# Residue replacements in a minibinder against Arsenophonus phenolic acid decarboxylase

Target sequence: MNNFEKHDLTNLVGKHLIYTYENGWQHEIYIKNDSILDYLVCSGSASNRCVKDQSAYIVQIGQNIYKASWTEPTGTSISVILNLRILLLHCNAFFPRWVMDDPQKTACFQNNHINEMEAYRAAGPTYPIEIMDQVATITAADDCCLNNDSVISDATNELTK

Starting binder, the first reference: SMTEQEFQQKLASIAFGMWFDQMMAGSAAAGGASREERERREQEAEEKAQRQMREVREAYENQ

This is the structural model for those sequences.
Amino acid sequence: MNNFEKHDLTNLVGKHLIYTYENGWQHEIYIKNDSILDYLVCSGSASNRCVKDQSAYIVQIGQNIYKASWTEPTGTSISVILNLRILLLHCNAFFPRWVMDDPQKTACFQNNHINEMEAYRAAGPTYPIEIMDQVATITAADDCCLNNDSVISDATNELTK
Amino acid sequence: SMTEQEFQQKLASIAFGMWFDQMMAGSAAAGGASREERERREQEAEEKAQRQMREVREAYENQ
Repeated sequence: MNNFEKHDLTNLVGKHLIYTYENGWQHEIYIKNDSILDYLVCSGSASNRCVKDQSAYIVQIGQNIYKASWTEPTGTSISVILNLRILLLHCNAFFPRWVMDDPQKTACFQNNHINEMEAYRAAGPTYPIEIMDQVATITAADDCCLNNDSVISDATNELTK
Repeated sequence: SMTEQEFQQKLASIAFGMWFDQMMAGSAAAGGASREERERREQEAEEKAQRQMREVREAYENQ
């Protein structure tokens, strides 16, 4: 019997997940606590997109299956399903048109560039929005404790801003 | 002339562009594109990025 409470995140919080898409690209997500996550897109590359302390809505939607949803300062909205029962991750991302036109503008440690990201968002164009829908395999999972600022490195690509 | 830092940033930007193009190619398959078309788009992104990186390296080495 699969009984669960939607706000019971005890088997998720503190986890650091590495997930790999079919084409071999790796991403990382760290569930820092019940409402904050850090993530790193394109991990292992010299250039990546890093966000720390991202506020997110996180709920359990089945036994050890979770959904986390958020919007970046860029205006990109992201929802992931984390299926820890079968080690699967589904990502659904909604990109504003300006991001589609020049995604390299988002390739930074965004926490140091929030005003710039918001300025791009305000300038647009927002529409038409482009949707990414992708499935990945969770290839590593570690318990890294709550509120650990050392899990996702913030030194990824702060060479030019 | 281009500094080492500027050079590495240009390479990193190209790599990120390749990542983004390849992720979107996979999503197009979810929207109905064939596996062959997805793979073709992924390969095109890689070839474009390799070409761009080669150009940046040549410029840096010849300054």

All structures and reported effects come from computational prediction of the interface, not from measurement.

## Trial 1: Q5S/S13D/F20I/M24A

In binder helix 1, F20 rests against target F95, V99, M100 and P103, and M24 against target F95, M100, E130 and M132. S13 grazes the target, and Q5 has no consistent contact. With these replacements, the modelled interaction gets weaker. The variant cannot be placed reliably, but the smaller side chains at 20 and 24 may underfill this largely hydrophobic patch.

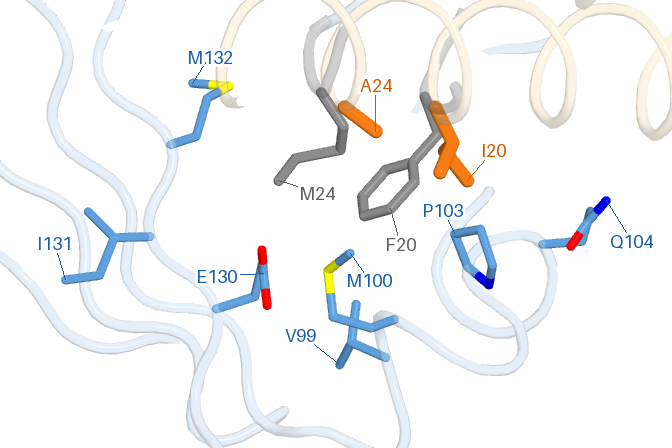
F20I/M24A overlaid on the reference pose, with old side chains gray, new ones orange and target residues, including M100, P103 and M132, blue. In every panel, a dashed line is a polar contact in that particular model; the text follows the consensus of the predictions, so the two can differ.

## Trial 2: Q9L/A12V

Binder A12 sits against target A46 and S47, while Q9 skims target L159 and T160. The modelled interaction becomes much weaker, leaving no dependable pose. Branched valine may crowd a spot suited to alanine, though Q9L could contribute.

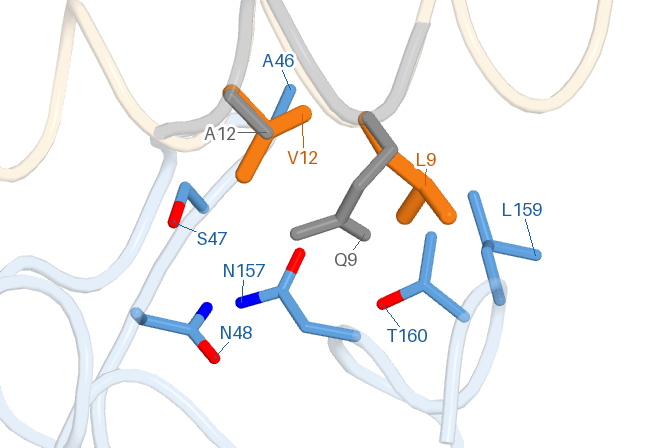
Q9L/A12V on the reference pose, near target A46, S47 and L159.

## Trial 3: Q5N/A15Q/W19Y/F20N

Binder W19 contacts target W25, H27, V41 and C42, hydrogen-bonding to H27. F20 covers the hydrophobic patch, whereas Q5 and A15 have little contact. A much weaker modelled interaction results, with uncertain placement. Exchanging two adjacent aromatics for smaller, more polar residues probably sacrifices nonpolar burial.

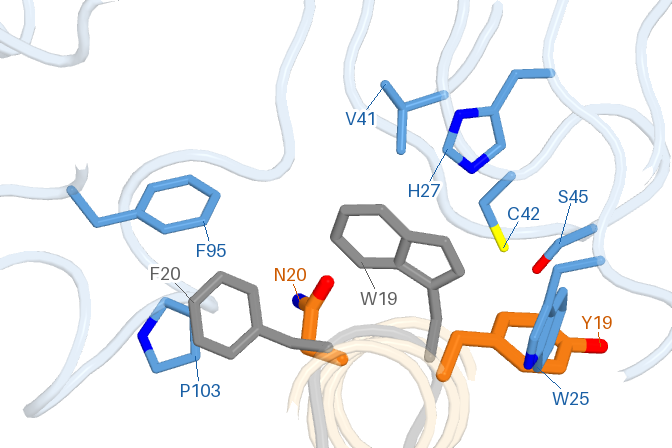
W19Y/F20N on the reference pose, beside target W25, H27 and F95.

## Trial 4: G17A/F20Y

Binder G17, which brushes target Q104, gains a methyl group, and F20 on the hydrophobic patch gains a hydroxyl. The modelled interaction weakens sharply. No reliable pose emerges, so a buried hydroxyl and a crowding methyl both remain possible causes.

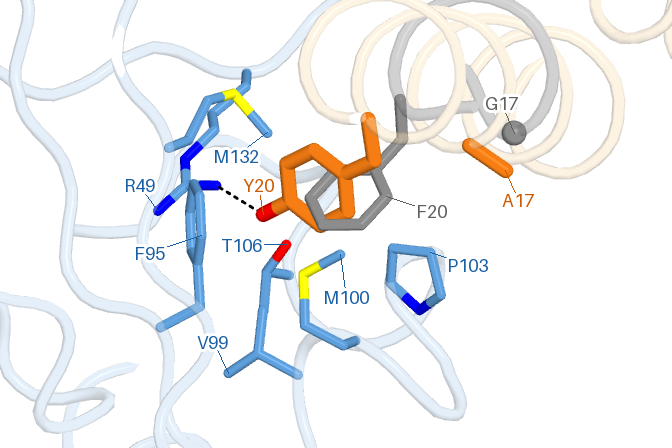
G17A/F20Y with target F95, V99, M100 and P103.

## Trial 5: F20N/R35M

Binder F20 changes together with R35, a helix 2 residue in marginal contact with target E22. The pair greatly weakens the modelled interaction and leaves the pose unresolved. Asparagine, small and polar, is the likelier cause because it is ill suited to the hydrophobic patch.

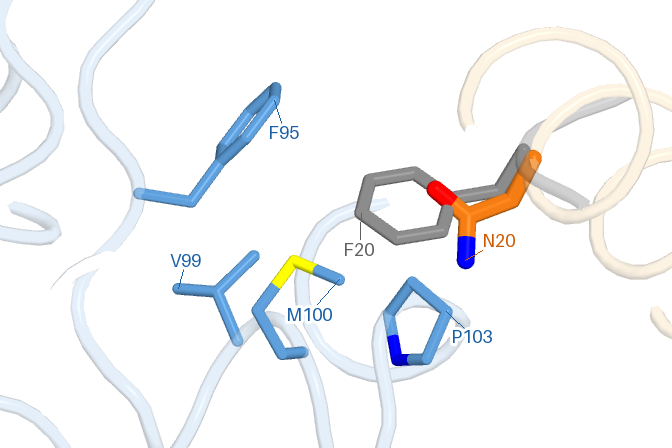
F20N on the reference pose, facing target F95, V99, M100 and P103.

## Trial 6: Q5Y/A30I

Binder Q5 lacks a steady partner, and A30 only grazes target D133. The modelled interaction is about unchanged, so the reference stays. Y5 just reaches target N157, and I30 makes no lasting contact. Binder A28 gains a backbone hydrogen bond with target D133 and A29 meets target I131, perhaps offsetting the lost bond between binder S27 and target I131.

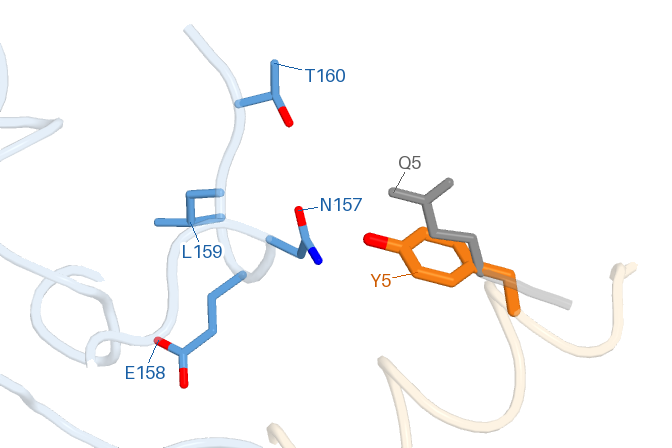
Q5Y near target N157, E158, L159 and T160.

## Trial 7: S13K/G26A

Binder S13 lightly touches target S47 and Q104, as G26 does target Q134. The modelled interaction gets stronger, and this variant becomes the reference. K13 lies against target Q104, which also gains a hydrogen bond from binder Q52, while A26 remains marginal. Binder M18 and Q22 lose their contacts with target W25, and W19 its bond to target H27. Lysine's reach and alanine's helix preference could each help.

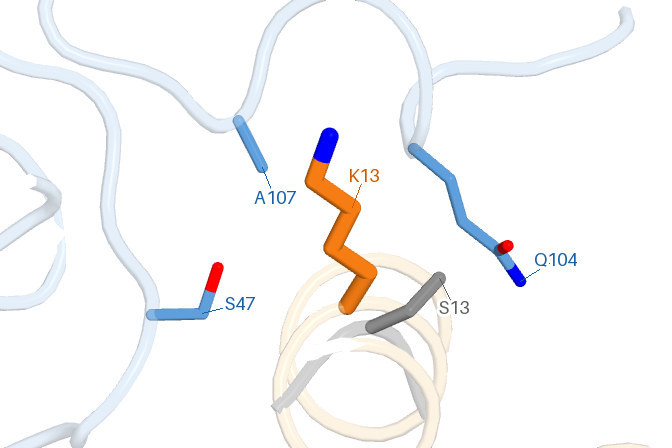
S13K with target S47, Q104 and A107.

## Trial 8: Q9W/A12I/F16G/F20Y

Binder F16 lies against target C42, R49, P103 and A107, between the sites occupied by A12 and F20, and Q9 skims target E158. The modelled interaction is far weaker, with no trustworthy placement. Glycine removes an aromatic ring and may loosen the helix, although the other replacements could also cost.

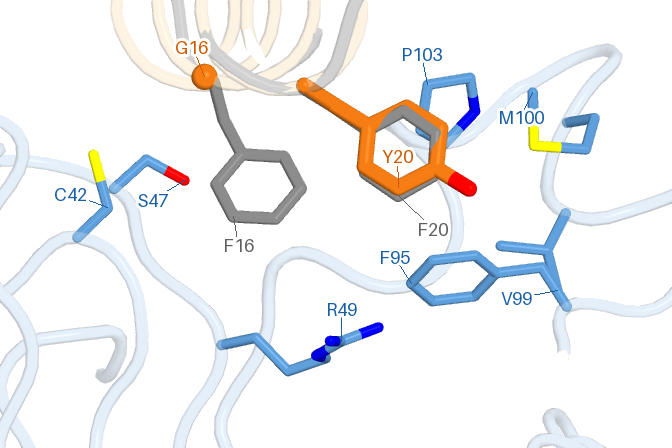
F16G/F20Y on the reference pose, near target R49, F95 and P103.

## Trial 9: W19F/S27M

Binder W19 contacts target W25 and C42. S27 meets target M132 and Q134 and hydrogen-bonds to the target D133 backbone. Replacing both makes the modelled interaction much weaker and the pose uncertain. Phenylalanine covers less surface and methionine lacks serine's hydroxyl, and either loss might be responsible.

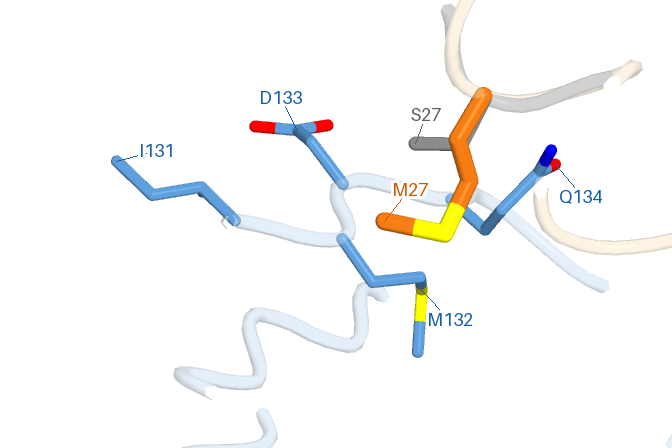
S27M on the reference pose, beside target M132, D133 and Q134.

## Trial 10: F16Y/D21Y

Binder F16 contacts target C42, R49, P103 and A107, while D21 scarcely reaches target P103. The modelled interaction strengthens, and both replacements enter the reference. Y16 hydrogen-bonds to target R49 and trades target C42 for V41 and S47. Binder Y21 rests on target M100 and P103 and hydrogen-bonds to the backbone of M100 and D101. Both sites seem to suit a ring with a polar tip, though their contributions are not separated.

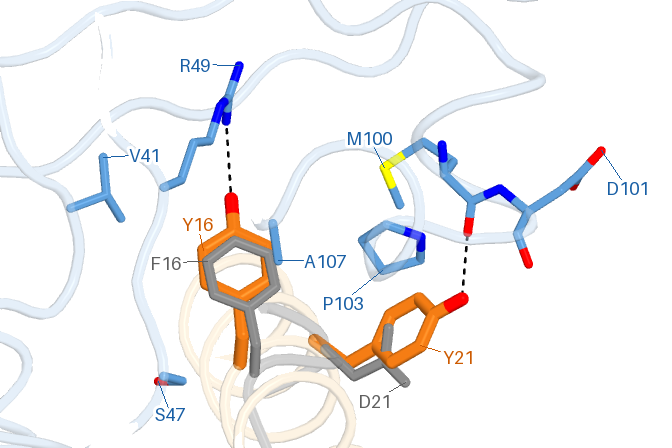
F16Y/D21Y with target R49, M100, D101 and P103.

## Trial 11: A12P/I14V

Binder A12 adjoins target A46 and S47, and I14 brushes target Q104. The result is a much weaker modelled interaction without a reliable pose. Proline lacks a backbone amide hydrogen and probably distorts helix 1, while also adding bulk at position 12.

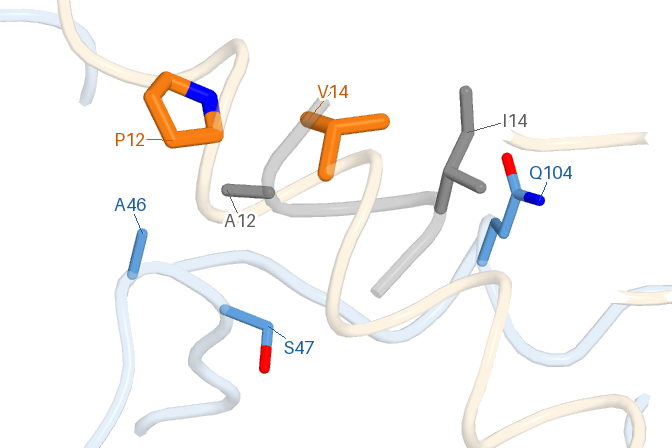
A12P/I14V on the reference pose, near target A46, S47 and Q104.

## Trial 12: Q9N/M24I

Binder Q9 now rests on target L159, and M24 on target F95, M100, E130 and M132. The modelled interaction holds roughly steady, and neither replacement is kept. I24 retains methionine's partners, suggesting that another sizeable hydrophobic residue can serve. N9 loses steady contact, while binder S27 gains a hydrogen bond to target Q134.

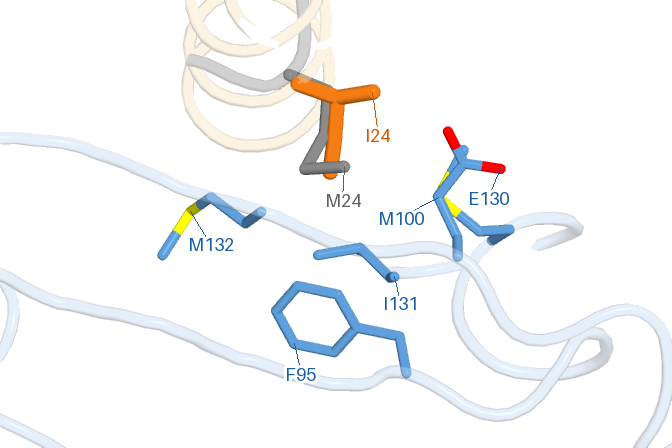
M24I against target F95, M100, E130 and M132.

## Trial 13: I14L/Y16F/F20L/M24H

Binder Y16 hydrogen-bonds to target R49, F20 and M24 share the hydrophobic patch, and I14 is peripheral. Together the replacements weaken the modelled interaction greatly. Placement is uncertain, but the missing hydroxyl, the lost ring at 20 and a more polar residue at 24 are all plausible costs.

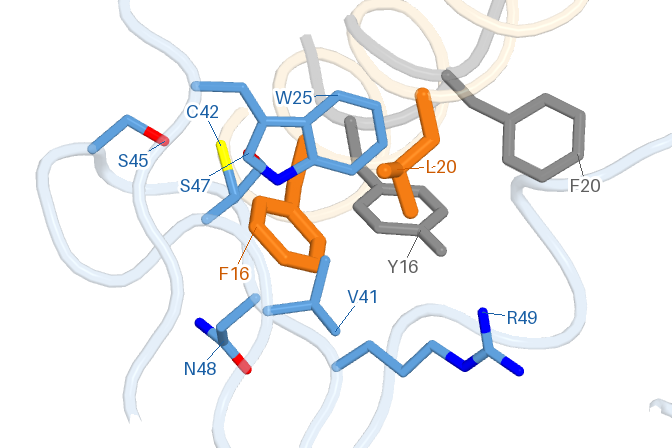
Y16F/F20L on the reference pose, with target V41, S47 and R49.

## Trial 14: Q9P/Y21M

Binder Q9 contacts target L159, and binder Y21 bonds to the backbone of target M100 and D101. The modelled interaction gets far weaker, and no dependable pose remains. Methionine cannot reproduce tyrosine's hydrogen bonds, and proline may disrupt the helix.

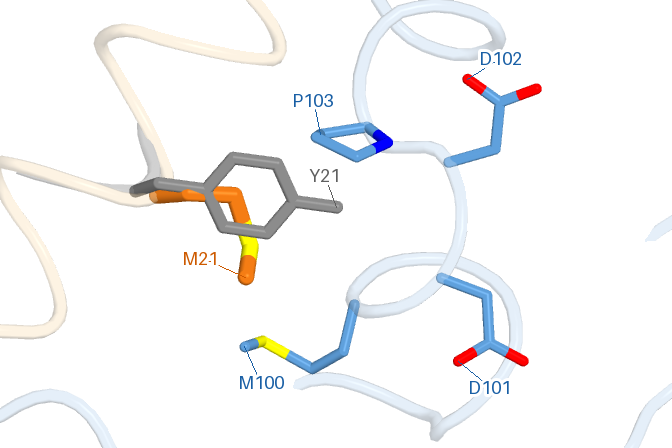
Y21M on the reference pose, beside target M100, D101 and P103.

## Trial 15: Q9N/M24I/G31R/M53K

Binder Q9 touches target L159 and M24 the hydrophobic patch, while G31 and helix 2 residue M53 have no steady partners. The modelled interaction becomes stronger, making this variant the reference. R31 forms a salt bridge with target E130 and a hydrogen bond to the target I131 backbone. I24 preserves the packing, N9 is marginal and K53 has no consistent contact. Since Q9N/M24I alone is neutral, R31 is the likeliest source of the gain, though M53K is not excluded.

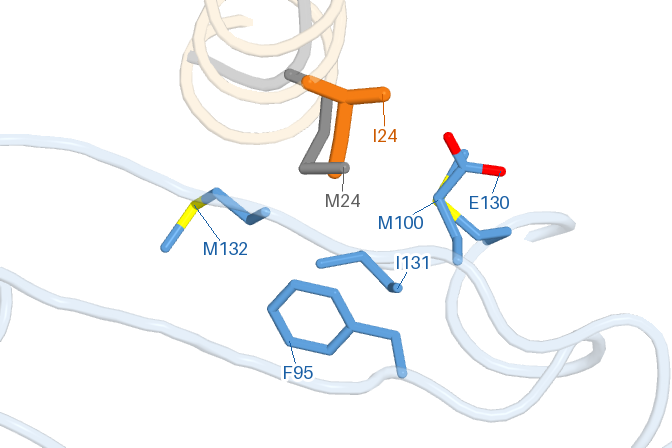
M24I with target F95, M100, E130, I131 and M132.

## Trial 16: F20M/Y21E

Binder F20 and Y21 together engage target F95, V99, M100, D101 and P103. Replacing them leaves the modelled interaction much weaker. M20 stays on the patch but loses target V99, and E21 loses the backbone hydrogen bonds and most packing. These losses apparently outweigh new contacts from binder W19 to target Y21 and M132.

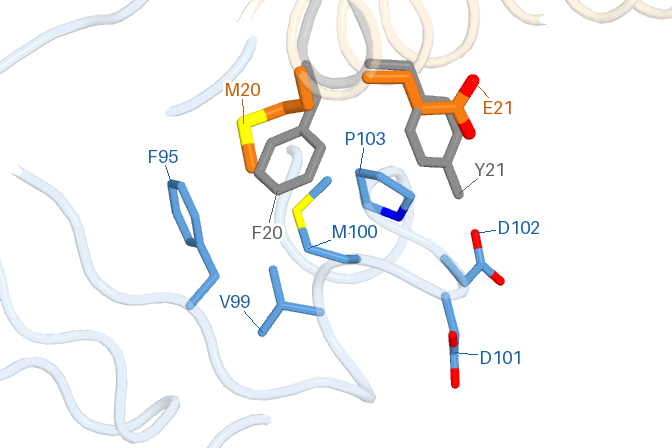
F20M/Y21E near target F95, V99, M100 and D101.

## Trial 17: K13R/Y16F

Binder K13 contacts target Q104 and A107, bonding to the latter's backbone, and Y16 meets target V41, R49, P103 and A107. The modelled interaction weakens. R13 bonds to the target Q104 backbone instead and leaves A107, while F16 keeps tyrosine's partners and adds target W25. Either the shifted bond or the missing hydroxyl may matter, and the contacts do not settle which.

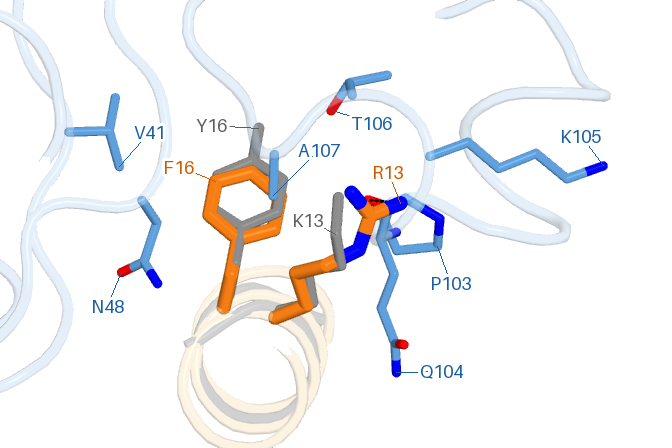
K13R/Y16F with target V41, P103, Q104 and A107.

## Final design: Q9N/S13K/F16Y/D21Y/M24I/G26A/G31R/M53K

The best design combines trials 7, 10 and 15, and its modelled interaction is far stronger than the starting binder's.

Final sequence: SMTEQEFQNKLAKIAYGMWFYQMIAASAAARGASREERERREQEAEEKAQRQKREVREAYENQ

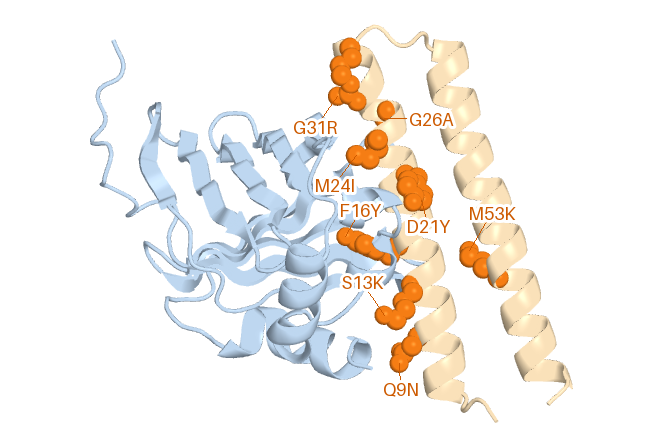
The final complex, with the target pale blue, the binder pale orange and side chains that differ from the start as orange spheres.

The predictions favor an intact helix 1 with a hydrophobic center. Binder F20 and either isoleucine or methionine at 24 cover the patch around target F95 and M100. Alongside them, W19 meets target W25 and H27, and M23 meets target Y21 and M132.

Around this center, they favor side chains that combine packing with polar groups: K13 at target Q104 and A107, Y16 beside target R49, Y21 at the target M100 and D101 backbone, a small S27 at target D133, and a positive R31 at target E130.

They disfavor proline within helix 1, larger residues at 12, and loss of the aromatic rings at 16, 20 and 21. Every variant lacking F20 has a weaker modelled interaction, although each carries other replacements, so these preferences are inferred from combinations.